Tuning an antibody Fv against a CENP-V/GFA domain-containing protein

A surface that mixes exposed hydrocarbon with charged groups poses a chemical problem: a binder has to cover the nonpolar parts while replacing the water it strips from the polar ones. The site on this target, a CENP-V/GFA domain-containing protein from Sphingomonadales, was such a surface, built mostly from strands and loops.

Target sequence: MTSRIAHCHCRQLQITTSGEPYAVVMCHCRGCQQRTGAPFGVGAYFKLSDYKIAGKSNPYVRTGASGSPFENRFCPDCGTTVYWLTPFHPDGIGIATGCFEGDDLPAPSRSVWESERHQWVDVPAKDRWLEGRGGAKVAE

Starting Fv: VH: QVQLVQSGAEVKKPGSSVKVSCKASGYSFTDSSMHWVRQAPGQGLEWIGVISPSRDDTAYNQKFKGRATITADKSTSTAYMELSSLRSEDTAVYYCARATWIIADLALVTDVWGQGTLVTVSS VL: QIQLTQSPSSLSASVGDRVTITCSASSSVEYLYWYQQKPGKAPKAWIYKASNLESGVPSRFSGSGSGTDYTLTISSLQPEDFATYYCQQRYNYRLTFGGGTKVEIK

Computed backbone of the complex, before any changes:
């Protein structure tokens, strides 16, 4: 059984996870670029039984590129967005992979919204989409 | 036409278990989570836990962890809550409630409730 | 763990009265909801995200507040409004309810 910890800059907001994420997704949409301040975001998704959250988070809710809401959760003390809730994962959470201690998370298996991808970003995932899942795929 | 229909009232002895059912209709059962909430006579509402039917995954109020077991049967669109080692203070009406996103307002709400199941624990 | 304290626990009022009930949280919350419950019936979703009325809720109801202090107001009480009102907060997927405010006929 693998145990990991993710946290904000000041460590007030912490998430302890058990086991592996059921999905690791690289997203190039503008919302994820704005959330991270980088040309993409990467989320690791965990089901209800696989995480415990300590500390306080505040929400910032935005409409994702697909039209579905994302309830981003940030530390009110230091501003780090650590996790989010979304209808795409109705009882799971996405955790920003950059908030985890260590570097042993699985690589992204899926890449979405590559229509917004910066041309110098290489994608390690095989399951690649120009928009959300179910839309157009990236040609090989 | 979303509906949650619960099983009928039960009378139980202390130390026994009860399993309450909640049959969902009018929506895709695996697209929403299901909460269980109880209300003792003359008292307020108390959250027991939640299940994600799509992943058969649960979280519980710590007060009930070890005694409450929430399950779902996707083939019948039915959620269950079982409470073991019953005591007289477990006498309550037990409700299931669907949680869903209101997309226009980006809110997650418990919008539809079952009719309630009275469980009476007495000797 | 966030606790919600409703005040008053009960009140008596006449048809036509303006009624205000409060819900105070032990620390700041972002998602405050209200439910109406009549005797022998399940709770009904009434107000979500502090101020948004559910479908079918009369416009005489309003909700306001932020942070730790929230209110539900009925501008002119009607016979069908005599009920118990519960506040509820959501933090991630976990729910916490207030103790309720019973609105009774004077």
């Amino acid at each position: 059984m693998t145990s990991r910890i993710a946290h904000c800059h000041c460590r007030q907001l912490q998430i302890t996870t058990s086991g592996e994420p059921y999905a690791v997704v690289m997203c190039h949409c503008r919302g994820c670029q704005q959330r991270t301040g980088a040309p993409f975001g990467v989320g690791a998704y965990f089901k209800l039984s696989d995480y415990k959250i300590a500390g306080k988070s505040n929400p910032y809710v935005r409409t994702g590129a697909s039209g579905s809401p994302f309830e981003n959760r940030f530390c009110p003390d230091c501003g780090t967005t650590v996790y989010w809730l979304t209808p795409f994962h109705p009882d799971g959470i996405g955790i920003a992979t950059g908030c985890f201690e260590g570097d042993d998370l699985p690589a992204p298996s899926r890449s979405v919204w590559e229509s917004e991808r910066h041309q110098w970003v290489d994608v390690p995932a095989k399951d690649r989409w120009l928009e959300g899942r179910g839309g157009a795929k990236v040609a090989e | 036409q979303v509906q949650l229909v619960q099983s009928g009232a039960e009378v139980k002895k202390p130390g026994s278990s009860v399993k309450v059912s909640c049959k969902a209709s009018g929506y895709s059962f695996t697209d929403s989570s299901m909460h269980w909430v109880r209300q003792a006579p003359g008292q307020g509402l108390e959250w027991i836990g939640v299940i994600s039917p799509s992943r058969d995954d649960t979280a519980y109020n710590q007060k009930f962890k070890g005694r409450a077991t929430i399950t779902a049967d996707k083939s019948t669109s039915t959620a269950y809550m079982e409470l073991s080692s019953l005591r007289s203070e477990d006498t309550a009406v037990y409700y299931c409630a669907r949680a869903t996103w209101i997309i226009a307002d980006l809110a997650l709400v418990t919008d539809v409730w079952g009719q309630g199941t009275l469980v009476t624990v007495s000797s | 763990q966030i606790q919600l304290t409703q005040s008053p626990s009960s009140l008596s009022a006449s048809v036509g009265d303006r009624v205000t009930i409060t819900c105070s949280a032990s620390s700041s919350v972002e998602y405050l909801y209200w439910y109406q419950q009549k005797p022998g019936k399940a709770p009904k979703a009434w107000i979500y995200k502090a101020s948004n009325l559910e479908s079918g809720v009369p416009s005489r109801f309003s909700g306001s507040g932020s942070g730790t202090d929230y209110t539900l107001t009925i501008s002119s009480l009607q016979p069908e409004d005599f009920a118990t009102y519960y506040c509820q907060q959501r933090y991630n997927y976990r729910l916490t309810f207030g103790g309720g405010t019973k609105v009774e006929i004077k």

Every structure and every effect on binding described here came from computational prediction, and none was measured. Residues were numbered sequentially along each chain, rather than by an antibody convention. Each trial mutated the running best and was compared with it, and its mutations were carried forward only if it ranked better.

Trial 1 made light-chain Y93T in CDR-L3. The tyrosine had rested against target L48, L85, P90, D91 and G92 and hydrogen-bonded to the backbone of H89, P90 and G92. The modelled interface deteriorated. Threonine kept only the contact with target L48, probably because it was too short to reach the loop and its backbone.

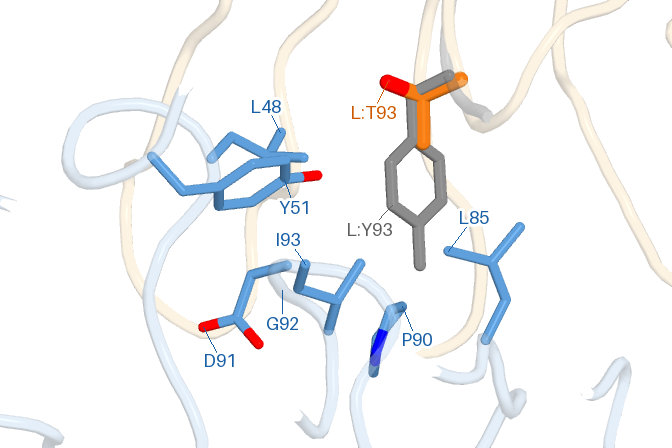
Light-chain Y93T, with the old side chain in gray, the new one in orange, and target residues including L48, L85 and P90 in blue. These views use one predicted model apiece and draw its polar contacts as dashes; the text counts only contacts that most of the models share.

Trial 2 made the neighboring mutation, light-chain N92H, where asparagine had touched and hydrogen-bonded to target Y83. The variant ranked far better and became the running best. Histidine hydrogen-bonded to target Y51 instead and lay against Y51, I53 and L85, suggesting that a compact polar ring could cover these strand residues while still satisfying a polar partner. Elsewhere, heavy-chain D57 gained a salt bridge to target K47, although light-chain hydrogen bonds to target K56 and the S57 backbone were lost.

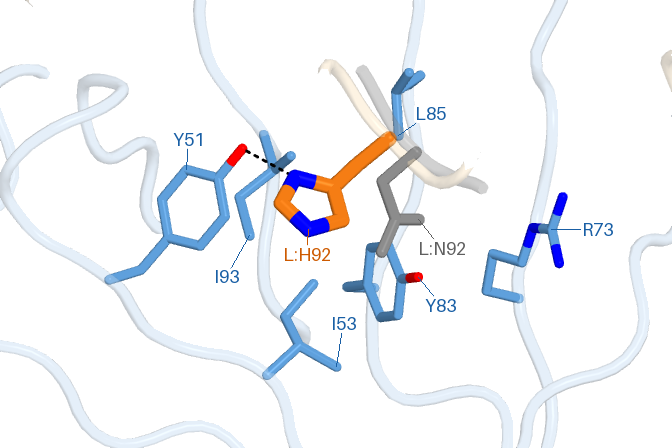
Light-chain N92H beside target Y51, I53, Y83 and L85.

Trial 3 introduced heavy-chain W101Q in CDR-H3, replacing a tryptophan that lay on target L85 and P87. It came out far behind in the prediction. The Fv could no longer be placed reliably on the target, so no new contacts could be assigned. A flexible amide was presumably a poor substitute for a broad ring over leucine and proline.

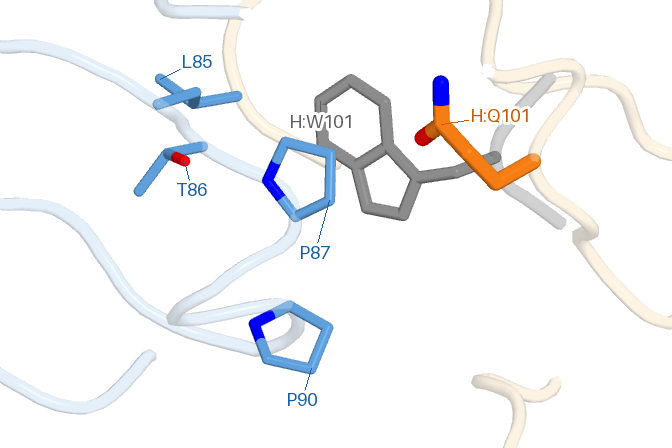
Heavy-chain W101Q, laid onto the earlier design's pose, with target L85, T86, P87 and P90.

Trial 4 tested heavy-chain R55W in CDR-H2. The arginine had leaned on target Y22 and formed a salt bridge with D91. The result was a much poorer predicted binder, with no dependable arrangement of the complex. Tryptophan might in principle have paired with the tyrosine, but it lacked the positive charge, and its rigid bulk may have been hard to fit.

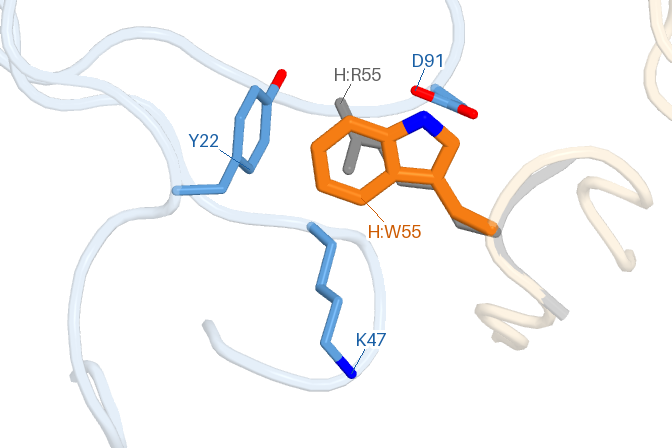
Heavy-chain R55W, superimposed on the earlier design's pose, with target Y22, K47 and D91.

Trial 5 combined heavy-chain S54L with light-chain Y91R. The serine had hydrogen-bonded to target D91, while the tyrosine had touched target I53 and R73 and hydrogen-bonded to S57 and the G55 backbone. The pair ranked worse. Leucine traded the serine's hydrogen bond for contact with target P90, and arginine retained only the bond to G55. Either loss could have been responsible, as could placing a positive charge near target R73.

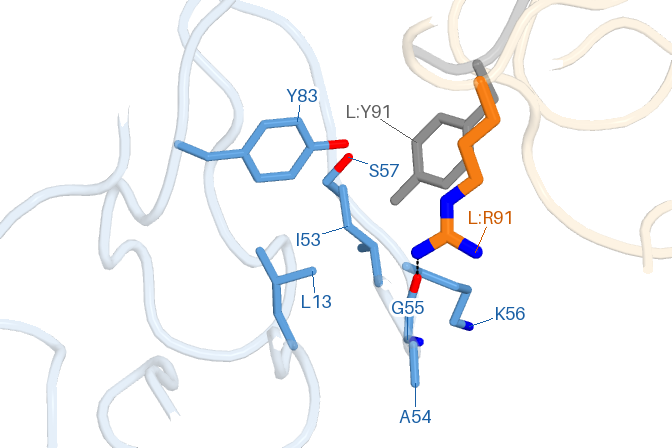
Light-chain Y91R among target I53, G55, S57 and Y83.

Trial 6 made light-chain Y93K, again replacing the tyrosine that spanned target L48, L85 and the loop from H89 to G92. The modelled interface deteriorated sharply, and the position of the Fv became uncertain. Lysine had the length that threonine lacked, so reach alone seemed insufficient. The site probably favored a flat ring tipped with a hydroxyl.

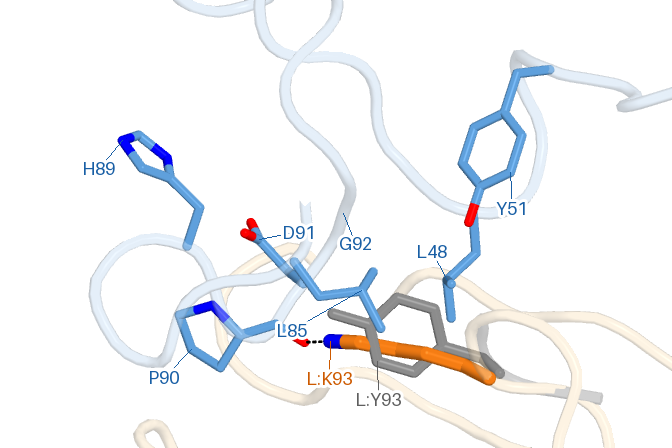
Light-chain Y93K with target L48, L85 and H89 through G92.

Trial 7 introduced light-chain R90Y at a CDR-L3 arginine that formed a salt bridge with target E71. This variant ranked far worse. The tyrosine found no consistent partner on the target, and its light-chain neighbors Y91 and H92 lost their hydrogen bonds to target G55 and Y51, respectively. Light-chain Y31 picked up a hydrogen bond to target E71, but a neutral donor apparently could not replace the charge pair.

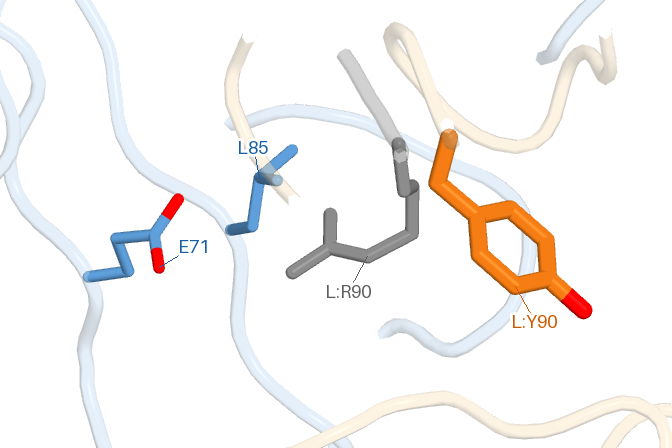
Light-chain R90Y near target E71 and L85.

Trial 8 paired heavy-chain S54E with heavy-chain L106V. The serine had hydrogen-bonded to target D91, and the CDR-H3 leucine had covered target V61, P69 and E71. The prediction came out about level, so neither mutation was kept. Glutamate only grazed target D91, valine stayed on V61 and P69, and heavy-chain W101 gained contact with target P90. Both mutations might have been neutral, or their effects might have cancelled.

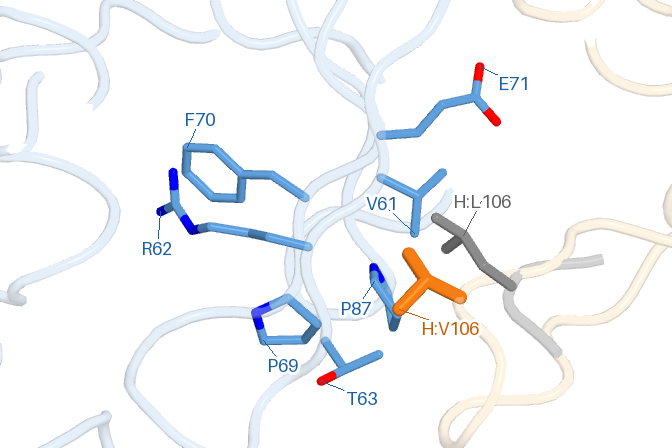
Heavy-chain L106V with target V61, P69 and E71.

Trial 9 joined light-chain E30R and R90G. The glutamate, in CDR-L1, had rested on target P59, and the arginine had paired with target E71. The variant fell far behind in the prediction, leaving no trustworthy picture of its contacts. Loss of the salt bridge was a likely cause, given trial 7, although the charge reversal or the flexibility of glycine could also have contributed.

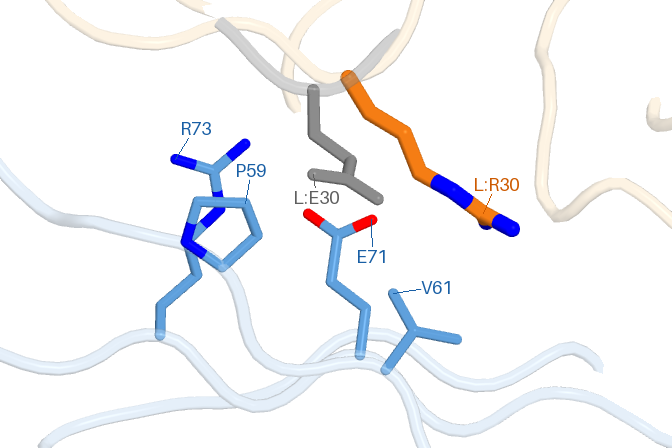
Light-chain E30R near target P59, V61, E71 and R73.

Trial 10 made heavy-chain D57H in CDR-H2. The aspartate had formed a salt bridge with target K47 and hydrogen-bonded to the S49 side chain and the backbone of L48 and S49. The mutant was a far poorer predicted binder, and its placement on the target was unresolved. A small carboxylate is well suited to backbone amides at the start of a helix, especially beside a lysine, and histidine probably matched neither the geometry nor the charge.

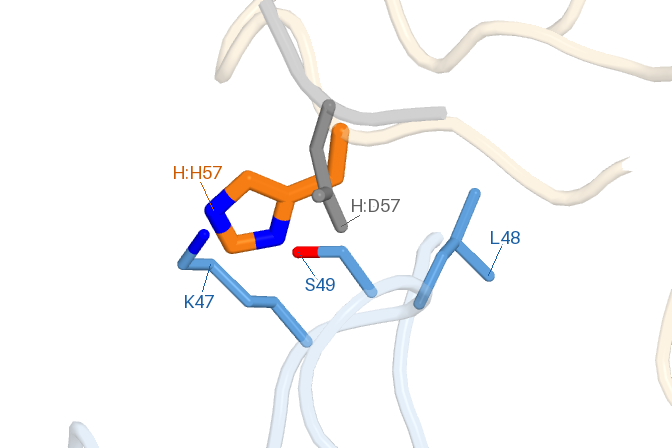
Heavy-chain D57H, laid onto the earlier design's pose, with target K47, L48 and S49.

Trial 11 combined heavy-chain I103L with light-chain H92Y. The CDR-H3 isoleucine had touched target P69 and P87, and the histidine had covered target Y51, I53 and L85 while hydrogen-bonding to Y51. The modelled interface deteriorated. Leucine kept only target P69, and tyrosine preserved the histidine's packing without its hydrogen bond. The salt bridge to target K47 also disappeared. A ring alone may not have sufficed at light-chain position 92, but the two mutations were not tested apart.

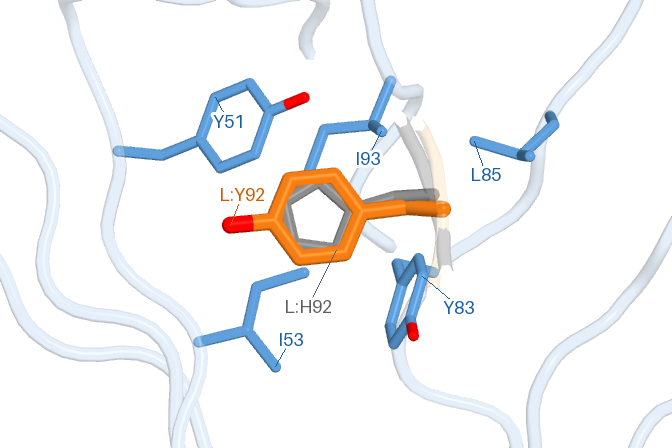
Light-chain H92Y beside target Y51, I53 and L85.

Trial 12 tested light-chain R90L, exchanging the arginine paired with target E71 for an aliphatic side chain. It ranked far worse. Leucine made no lasting contact with the target, and the heavy chain lost both its salt bridge to target K47 and its contact with L85. With aromatic and aliphatic replacements faring alike, the missing positive charge was the simplest explanation.

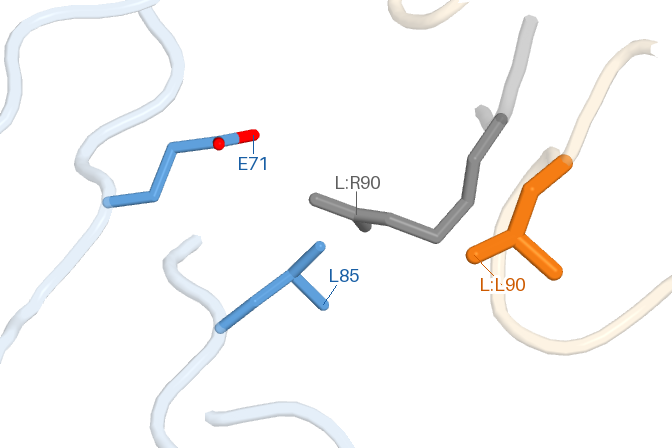
Light-chain R90L near target E71 and L85.

Trial 13 made light-chain Y91L and Y93S together. The first tyrosine had engaged target I53, G55, S57 and R73, and the second target L48, L85 and the loop from H89 to G92. The prediction put this variant far behind and offered no reliable arrangement of the complex. Removing both rings probably stripped CDR-L3 of much of its packing and hydrogen bonding, though the share of each remained unknown.

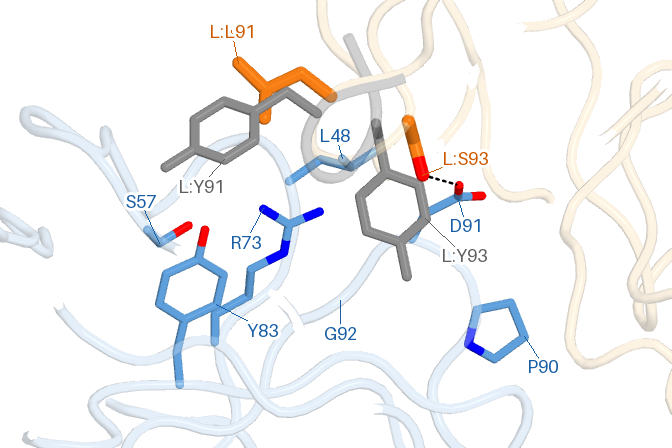
Light-chain Y91L and Y93S with target L48, S57, R73 and P90.

Trial 14 made heavy-chain L106V alone, at the leucine lying over target V61, P69 and E71. The modelled interface improved, and this variant became the running best. Valine settled against target V61, T63, P69 and F70, suggesting that a shorter, branched side chain fitted this patch more closely. Because trial 8 differed only by heavy-chain S54E, that mutation appeared to have cancelled the gain, perhaps by replacing a hydrogen bond to target D91 with a like charge.

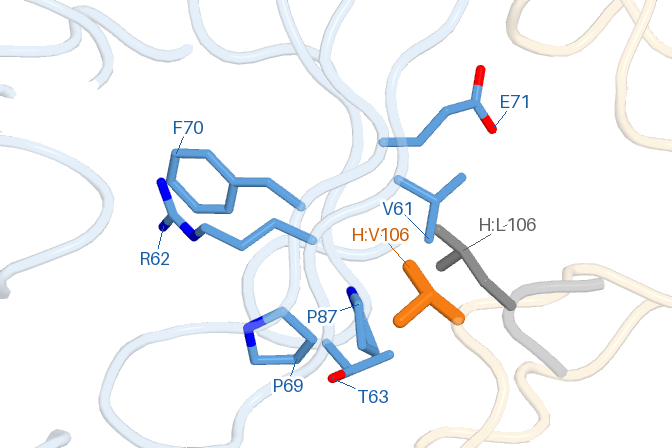
Heavy-chain L106V with target V61, T63, P69 and F70.

Trial 15 introduced heavy-chain V106P, replacing the valine on target V61, T63, P69 and F70. A much poorer predicted binder resulted. Proline touched only V61 and P69 of that patch, heavy-chain I103 left target P87, and light-chain Y91 lost its hydrogen bond to target S57 and its contact with R73. Proline restricts the backbone, so it may have reshaped CDR-H3 and shifted the seating of the Fv.

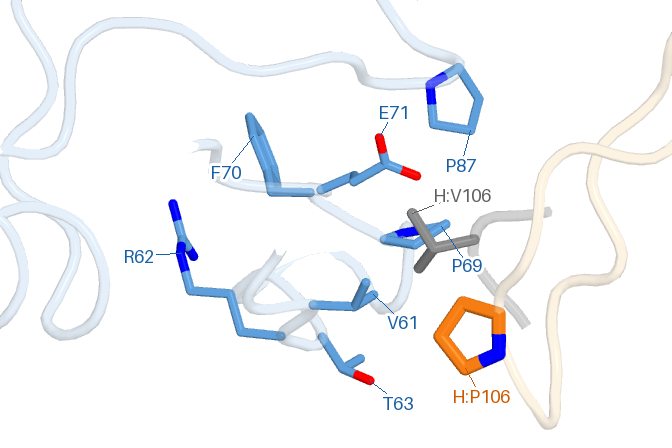
Heavy-chain V106P with target V61, T63, P69 and F70.

Trial 16 paired heavy-chain S33M in CDR-H1 with heavy-chain T58A in CDR-H2. The serine had only brushed target D91, and the threonine had made marginal contact with target L48 and S49. The pair came out ahead in the prediction and was carried forward. Methionine reached target L48 and D91, alanine remained peripheral, and heavy-chain W101 gained a hydrogen bond to the target P90 backbone. Methionine plausibly filled spare space, but neither mutation was isolated, so the gain belonged to the pair.

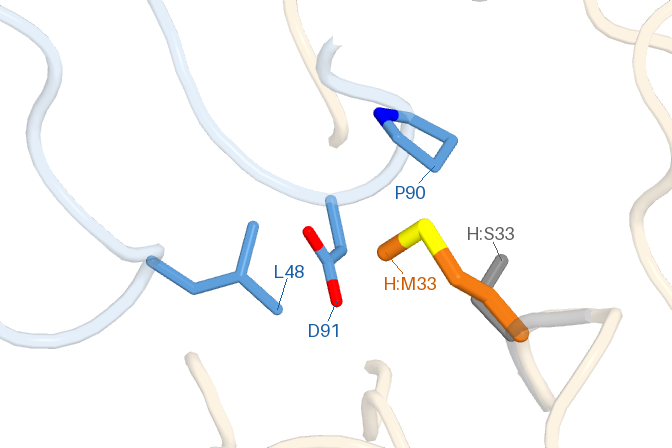
Heavy-chain S33M beside target L48, P90 and D91.

The overall best design carried light-chain N92H and heavy-chain S33M, T58A and L106V. It ranked far better than the start, and its interface was predicted with confidence.

Final Fv: VH: QVQLVQSGAEVKKPGSSVKVSCKASGYSFTDSMMHWVRQAPGQGLEWIGVISPSRDDAAYNQKFKGRATITADKSTSTAYMELSSLRSEDTAVYYCARATWIIADVALVTDVWGQGTLVTVSS VL: QIQLTQSPSSLSASVGDRVTITCSASSSVEYLYWYQQKPGKAPKAWIYKASNLESGVPSRFSGSGSGTDYTLTISSLQPEDFATYYCQQRYHYRLTFGGGTKVEIK

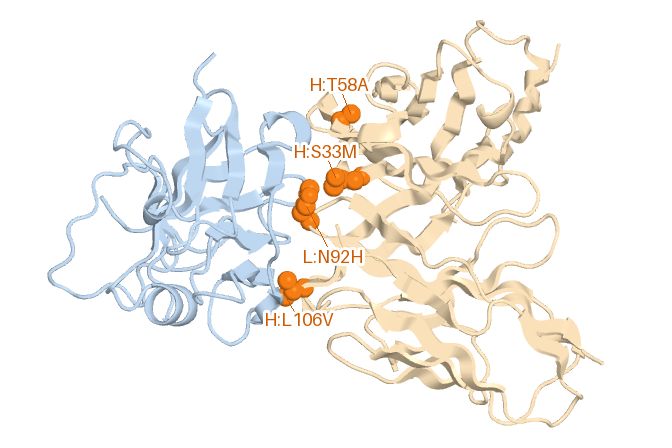
The whole final complex, with the target in pale blue, the Fv in pale orange and side chains that differ from the start as orange spheres.

Taken together, the predictions favored rings around target L85 and the loop that followed it, with polar groups placed to make hydrogen bonds: tyrosine at light-chain 93, histidine at light-chain 92 and tryptophan at heavy-chain 101. Tyrosine at light-chain 91 also seemed useful, though it was changed only alongside other mutations. Around these rings they favored complementary charges, with light-chain R90 facing target E71, heavy-chain R55 facing target D91, and heavy-chain D57 meeting target K47 and the adjacent backbone. Nonpolar packing was best served by a compact valine at heavy-chain 106 and by methionine at heavy-chain 33, as tested with alanine at 58.

The changes to avoid, by these predictions, were replacing the rings with small or flexible polar side chains, trading a salt bridge for neutral bulk, putting proline at heavy-chain 106 and, probably, placing an acid at heavy-chain 54 beside target D91.